Designing a minibinder against BolA

BolA is a bacterial protein associated with cell shape and division. The site considered here comprises an exposed β-strand and its neighbouring helices and loops.

Target sequence: MTQILKGPVATEIETRLQNALTPQQLAVTDDSEKHRGHAGHDGSGESHFTVDIVSDHFTGQSRVARQRMVNAALADLLRDKVHALAIKARAPGEA

Starting 79-residue minibinder: QKEEKKKKIFKEFHKEISKVMKRKGYGYEPDPSSEEQELLLEGAENGEVVVQTKDNKGVVIKDPEITDLLKKAKKKLKQ

Modelled complex:
Amino acid sequence: MTQILKGPVATEIETRLQNALTPQQLAVTDDSEKHRGHAGHDGSGESHFTVDIVSDHFTGQSRVARQRMVNAALADLLRDKVHALAIKARAPGEA
Amino acid sequence: QKEEKKKKIFKEFHKEISKVMKRKGYGYEPDPSSEEQELLLEGAENGEVVVQTKDNKGVVIKDPEITDLLKKAKKKLKQ
């Protein structure tokens, strides 16, 4: 059985980033299993995410500006749904 | 004078954030050389911890213990 393991929070993260930043590359990883057993996190899925995103919107932008763009796109999700989000934001052609 | 005090306050809070992250097992190491103080203050207003890590990730974490520390830092910056 081949099944996409992406849950509703991960899907919403993808949708918002696609809409706001039109990325060339976007990978959203649910890291909740790696962080299970940390303080306050038992049995709940979709609390920890890693985002790897490449977008032309980041060209010429500082790391602070890139972080602000991502935070703005995800604002209410970060407030309400996500416990921890790690973001790697690159312009095209950056390693 | 104010910039020097502000920089020192932010450095102390990066240190405290690192302590809490290590104790709680988050697996992120804040970069104490980061100059992203604006993100830290902005995140605190939204109940979020926004830090850069040593592996060049921007990390957003919701943790009341850390956000309480950031609120205390904002009070020090006012007085």
């Amino acid at each position: 059985m081949t099944q996409i393991l992406k849950g509703p929070v991960a899907t919403e993260i993808e949708t918002r980033l696609q809409n706001a930043l039109t990325p060339q590359q976007l990978a959203v990883t649910d890291d909740s299993e790696k962080h299970r057993g940390h303080a306050g996190h038992d049995g709940s899925g979709e609390s920890h995410f890693t985002v790897d995103i490449v977008s032309d919107h980041f060209t010429g932008q500082s790391r602070v500006a890139r972080q602000r763009m991502v935070n703005a796109a995800l604002a209410d999700l970060l407030r309400d749904k996500v416990h921890a989000l790690a973001i790697k934001a690159r312009a095209p052609g950056e390693a | 004078q104010k910039e020097e005090k502000k920089k020192k306050i932010f450095k102390e809070f990066h240190k405290e954030i690192s302590k809490v992250m290590k104790r709680k097992g988050y697996g992120y190491e804040p970069d104490p050389s980061s100059e992203e103080q604006e993100l830290l203050l902005e995140g605190a207003e939204n109940g979020e911890v926004v830090v850069q890590t040593k592996d060049n990730k921007g990390v957003v974490i919701k943790d009341p213990e850390i956000t309480d520390l950031l609120k205390k830092a904002k009070k020090k910056l006012k007085q």

All structures and outcomes here were computed, not measured. Initially, the binder's second strand paired with BolA's strand, while its first strand and second helix met BolA's Arg63 to Arg68 helical stretch. Each round modified the best design so far, and substitutions were carried forward only where stated.

Round 1 tried Gln52Phe/Ala73Ile, which improved predicted binding and was kept. In the binder's first strand, Phe52 gave up a hydrogen bond to BolA's Arg63 but lay against Arg63, Val64 and Gln67, plausibly burying more surface. Ile73, in the third helix, made no lasting contact, though it may have contributed indirectly.

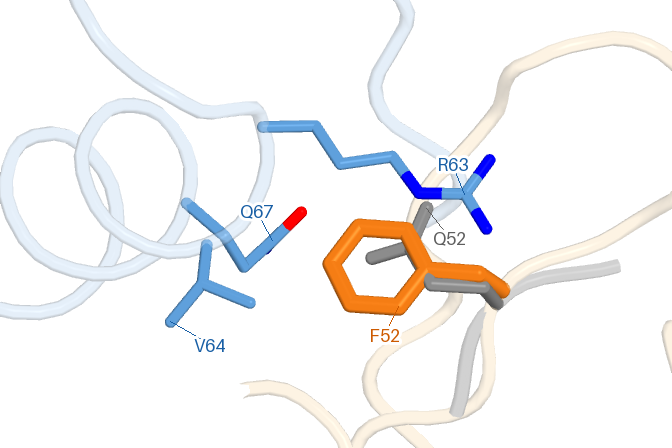
Gln52Phe, with the old side chain gray, the new one orange, and BolA's Arg63, Val64 and Gln67 blue. The close-ups each come from a single predicted structure, whose polar contacts are dashed; a bond that most other predictions lack is treated as absent in the text.

Against the best design so far, Gly58Arg/Ile61Glu was predicted to be far worse. These second-strand positions had supplied a backbone hydrogen bond to BolA's Ile87 and packing against its Ala84. The variant could not be placed reliably, perhaps because long, charged side chains disturbed the pairing.

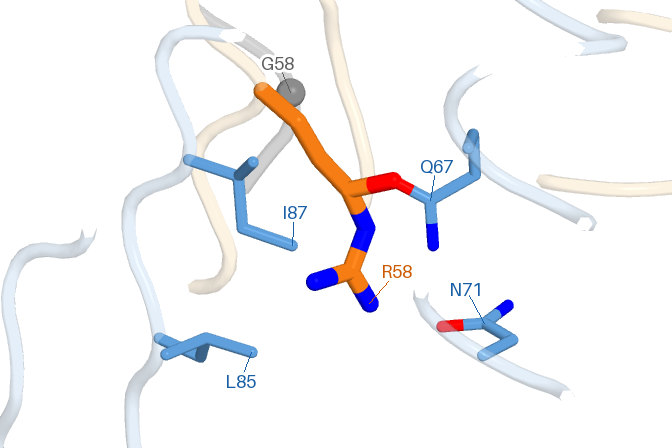
Gly58Arg with BolA's Gln67, Asn71, Leu85 and Ile87.

In the Glu48Gln/Lys62Met variant, predicted recognition of BolA was poorer. The binder's loop residue Lys62 had donated hydrogen bonds to the target backbone at Leu78, Arg79 and Val82, which methionine's side chain cannot do. New packing, and a bond from Gln48 to BolA's Ala75 backbone, apparently did not compensate.

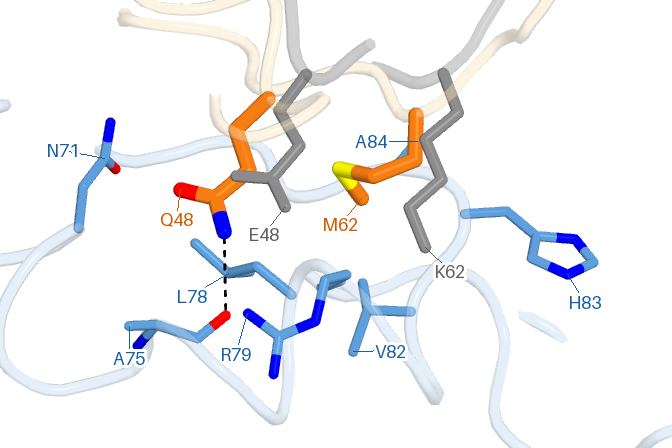
Glu48Gln/Lys62Met with BolA's Ala75, Leu78, Arg79 and Val82.

Round 4 brought Glu29Gln/Asn56Thr, which weakened predicted binding. Neutralising the binder's loop residue 29 removed a salt bridge to BolA's Arg63, while Thr56, like the asparagine before it, only grazed the target. Either substitution could have been responsible.

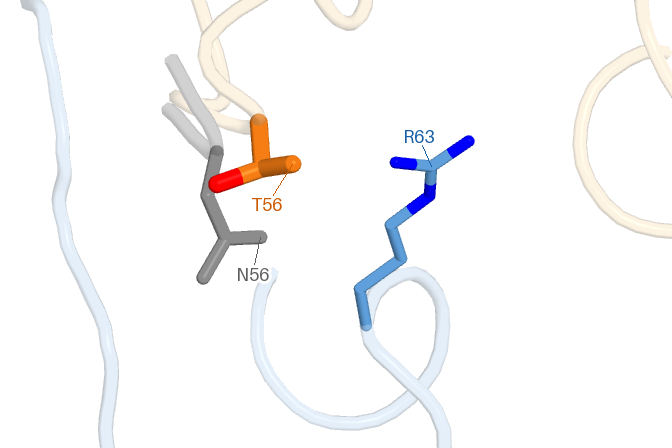
Asn56Thr beside BolA's Arg63.

Compared with the best design so far, Val60Leu/Ile61Phe came out about equal in the predictions and was not kept. The binder's Leu60 added packing against BolA's Asn71, Leu78 and Leu85, and Phe61 stayed on Ala84. Losing the backbone bond between binder Lys62 and target His83 may have offset any gain.

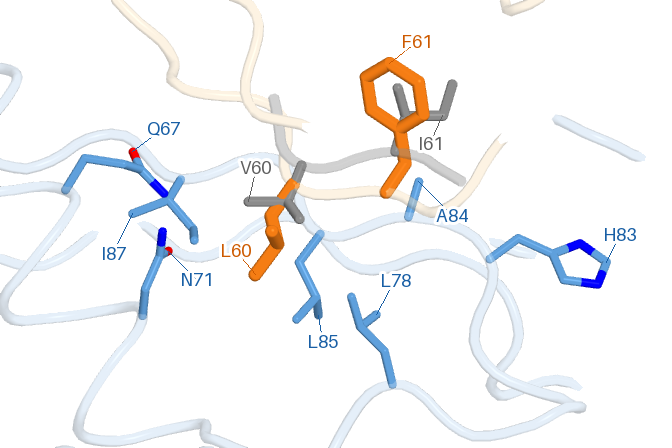
Val60Leu/Ile61Phe with BolA's Asn71, Leu78, Ala84 and Leu85.

With Glu29Lys/Val60Trp, predicted recognition improved, and both substitutions were carried forward. The binder's Trp60 preserved the backbone bond to BolA's Leu85 and spread its ring over Leu78, Val82 and His83, a largely nonpolar patch. Lys29 replaced a salt bridge with a like charge near BolA's Arg63, so the contacts offered an explanation only for the tryptophan.

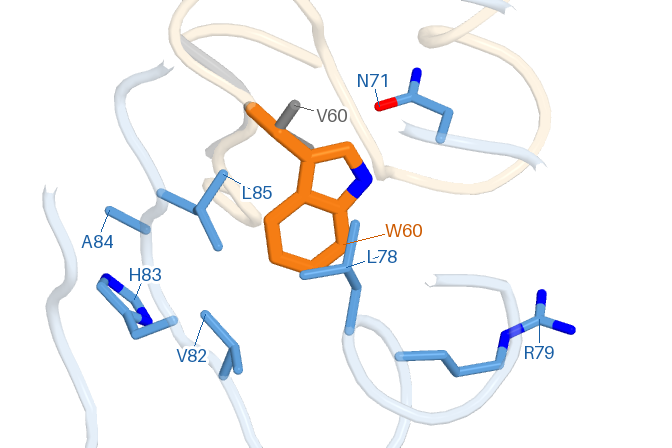
Val60Trp with BolA's Leu78, Val82, His83 and Leu85.

Next came Lys57Val/Trp60Val, which worsened predicted binding. On the binder's second strand, Val57 touched BolA's Ala86 and Lys88 instead of Ile87 and Lys88. Val60 still reached the target's Leu78 but not Val82 or His83, suggesting that it was too small for the patch.

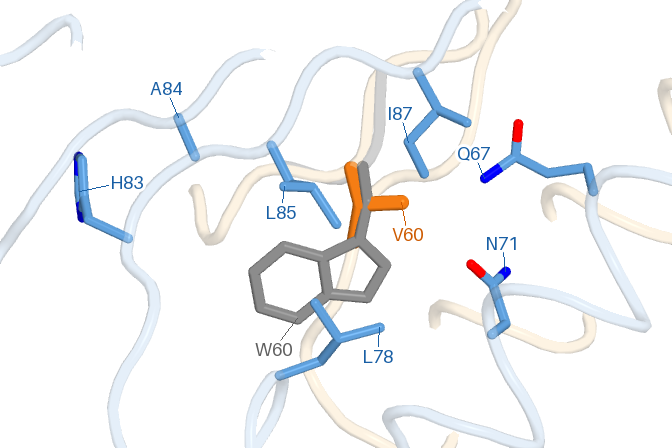
Trp60Val with BolA's Leu78, His83 and Leu85.

In round 8, Lys57Pro/Ile61Pro ranked far below the best design so far, with no dependable binding pose predicted. The original residues had rested on BolA's Ile87, Lys88 and Ala84. Proline lacks a backbone NH and restricts the chain's shape, so two of them probably distorted the pairing strand.

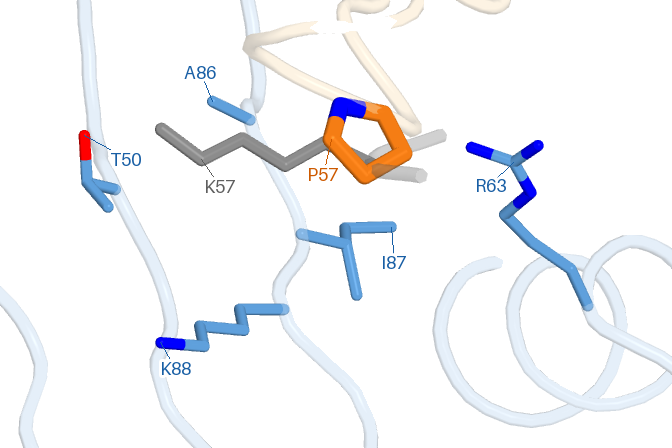
Lys57Pro with BolA's Ala86, Ile87 and Lys88.

In the Leu39Phe/Ile61Pro variant, predicted recognition was far poorer. On the binder's second helix, Phe39 added BolA's Arg68 to its existing partners Val64 and Gln67. However, Pro61 left the target's Ala84, and neighbouring binder residue Lys62 lost its backbone bond to His83, again suggesting strand distortion.

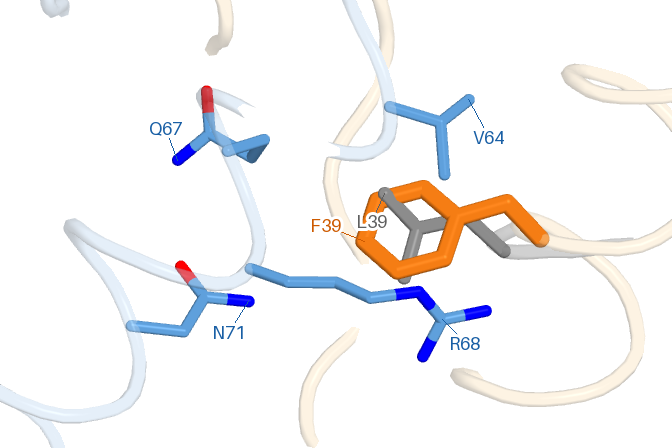
Leu39Phe with BolA's Val64, Gln67 and Arg68.

Round 10 tested Tyr26Lys/Val50Pro, which sharply worsened predicted binding. The binder's loop residue Tyr26 had only brushed BolA, while Val50 had leaned on the target's Gln67. No trustworthy complex emerged, possibly because proline disrupted the binder's first strand.

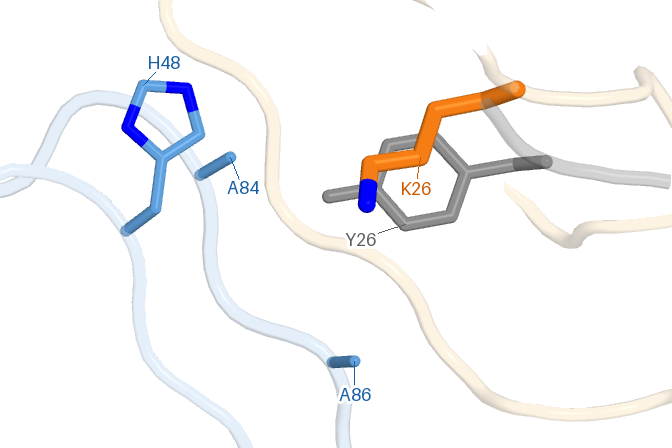
Tyr26Lys with BolA's His48, Ala84 and Ala86.

Set against the best design so far, Glu36Val/Ile61Tyr was computed to be much worse. The binder's helical residue 36 largely withdrew from BolA's Val64, and its Glu48 lost a salt bridge to the target's Arg79. Tyr61 still met BolA's Ala84, leaving each substitution's share unclear.

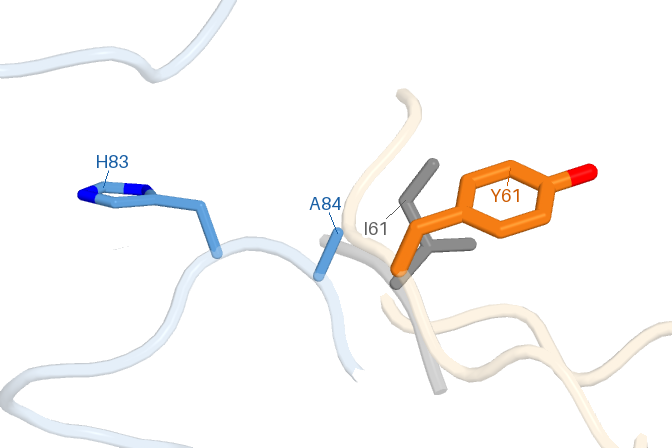
Ile61Tyr with BolA's His83 and Ala84.

With Tyr26Phe/Asn56Glu, predicted recognition fell steeply, and the binder's placement became uncertain. Its Asn56 had hydrogen-bonded to BolA's Arg63, so glutamate might have seemed a natural partner. Without a reliable structure, neither that change nor the lost hydroxyl at binder position 26 could be singled out.

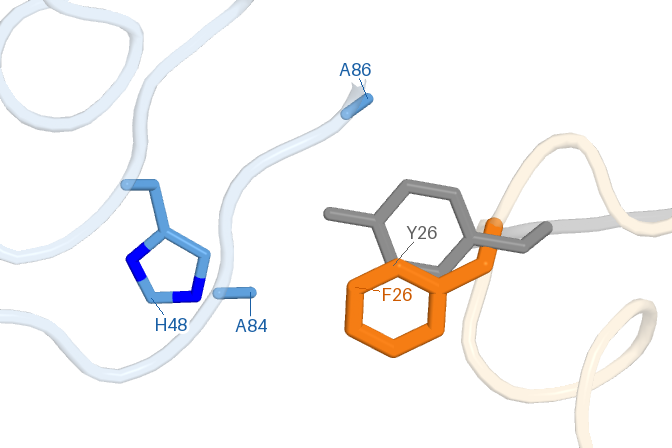
Tyr26Phe laid onto the earlier design's pose, with BolA's His48, Ala84 and Ala86.

Round 13 introduced Lys57Gly/Ile61Leu, which reduced predicted binding. Glycine gave up most of the lysine's packing against BolA's Ile87 and Lys88 and may have loosened the strand. The binder's Leu61 retained the contact with the target's Ala84.

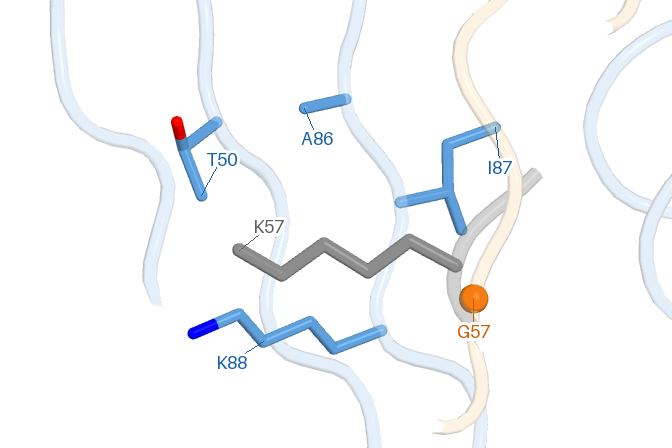
Lys57Gly with BolA's Ala86, Ile87 and Lys88.

Relative to the best design so far, Glu36Val/Trp60Lys was predicted to bind far less well. The binder's Lys60 reached BolA's Asn71 and Leu78 but left Val82 and His83, and its charge probably suited that patch poorly. Val36 again scarcely met the target's Val64.

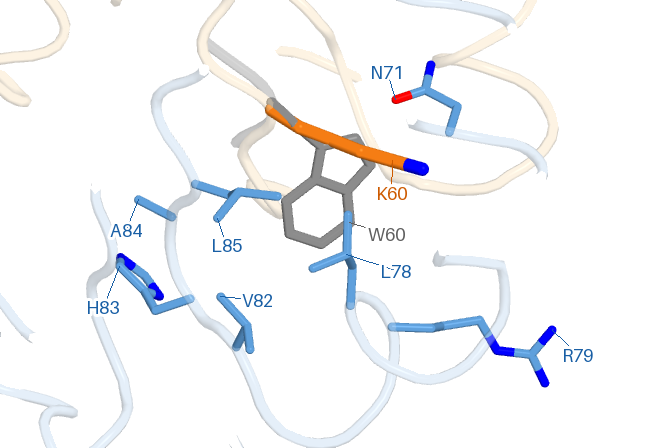
Trp60Lys with BolA's Asn71, Leu78, Val82 and His83.

In the Val50Ala/Val59Ile variant, modelled recognition was much poorer. Shortening binder residue 50 removed most of its packing against BolA's Gln67, while Ile59 stayed on the target's Ala86. Alanine also favors strands less than valine does, which may have added to the cost.

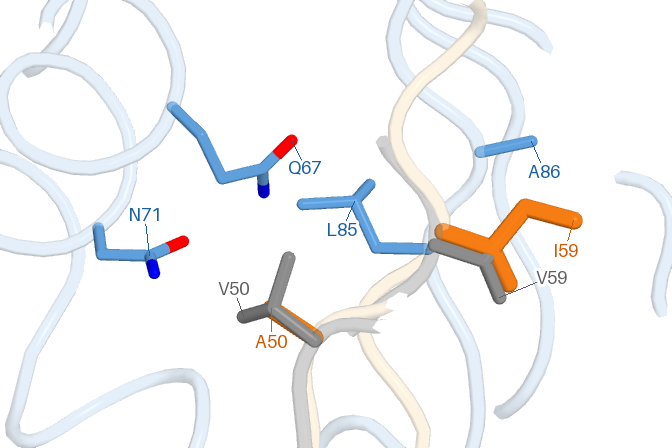
Val50Ala/Val59Ile with BolA's Gln67, Asn71 and Ala86.

Round 16 tried Lys29Glu/Asn46Tyr, which greatly weakened predicted binding. The binder's Glu29 restored the salt bridge to BolA's Arg63, and helical position 46, previously without a steady contact, now skimmed the target's Arg79. These contacts did not explain the drop.

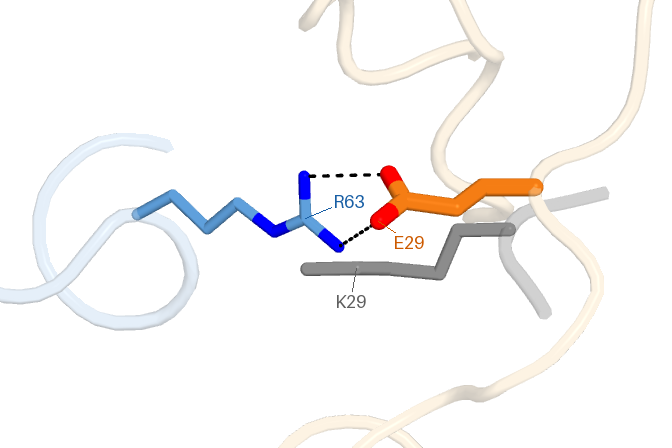
Lys29Glu beside BolA's Arg63.

Against the best design so far, Lys57Val/Ile61Leu was predicted to be better and was kept. The binder's Val57, a good strand former, added BolA's Ala86 to Ile87 and Lys88, while Leu61 stayed on Ala84. Each substitution had lost earlier, paired with Trp60Val or Lys57Gly, suggesting that those partners caused the setbacks.

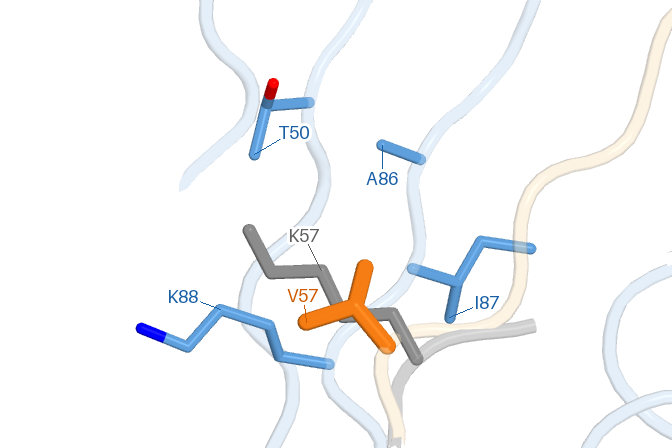
Lys57Val with BolA's Ala86, Ile87 and Lys88.

With Lys29Glu/Trp60Val, predicted recognition was far poorer. The binder's Val60 kept the backbone bond to BolA's Leu85 but lost the tryptophan's packing across Leu78 and Val82 through Leu85. This time, Glu29 formed no salt bridge with the target's Arg63.

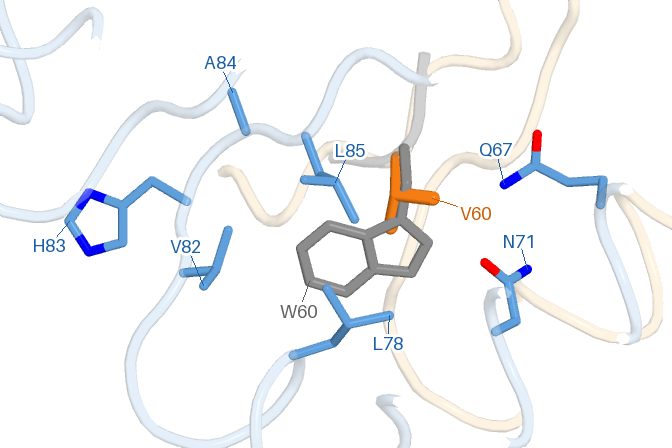
Trp60Val with BolA's Leu78, Val82, His83, Ala84 and Leu85.

The best design overall came from round 17. It carried Glu29Lys/Gln52Phe/Lys57Val/Val60Trp/Ile61Leu/Ala73Ile, had a confidently modelled interface, and was predicted to bind far better than the start.

Final sequence: QKEEKKKKIFKEFHKEISKVMKRKGYGYKPDPSSEEQELLLEGAENGEVVVFTKDNVGVWLKDPEITDLLKKIKKKLKQ

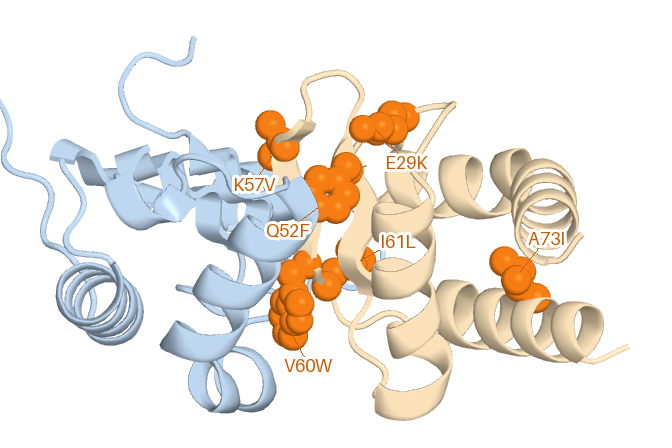
The final complex, with BolA pale blue, the binder pale orange, and side chains that differ from the start as orange spheres.

The predictions favor a binder whose backbone at Gly58, Trp60 and Lys62 pairs with BolA's Ile87, Leu85 and His83. Along that stretch, they favor a large aromatic at 60, aliphatic residues at 57 and 61, and lysine at 62 to reach the target backbone. Against BolA's helix, they favor nonpolar packing from the binder's Leu39, Val50 and Phe52, with Glu36 and Asn56 engaging the target's Arg63 and Glu42 its Arg68.

They disfavor proline in the binder's strands, charged side chains at 58, 60 or 61, and shrinking 50 to alanine, 57 to glycine or 60 to valine. A salt bridge from binder position 29 was no guarantee of improvement. Because substitutions always came in pairs, these single-position preferences remain inferences.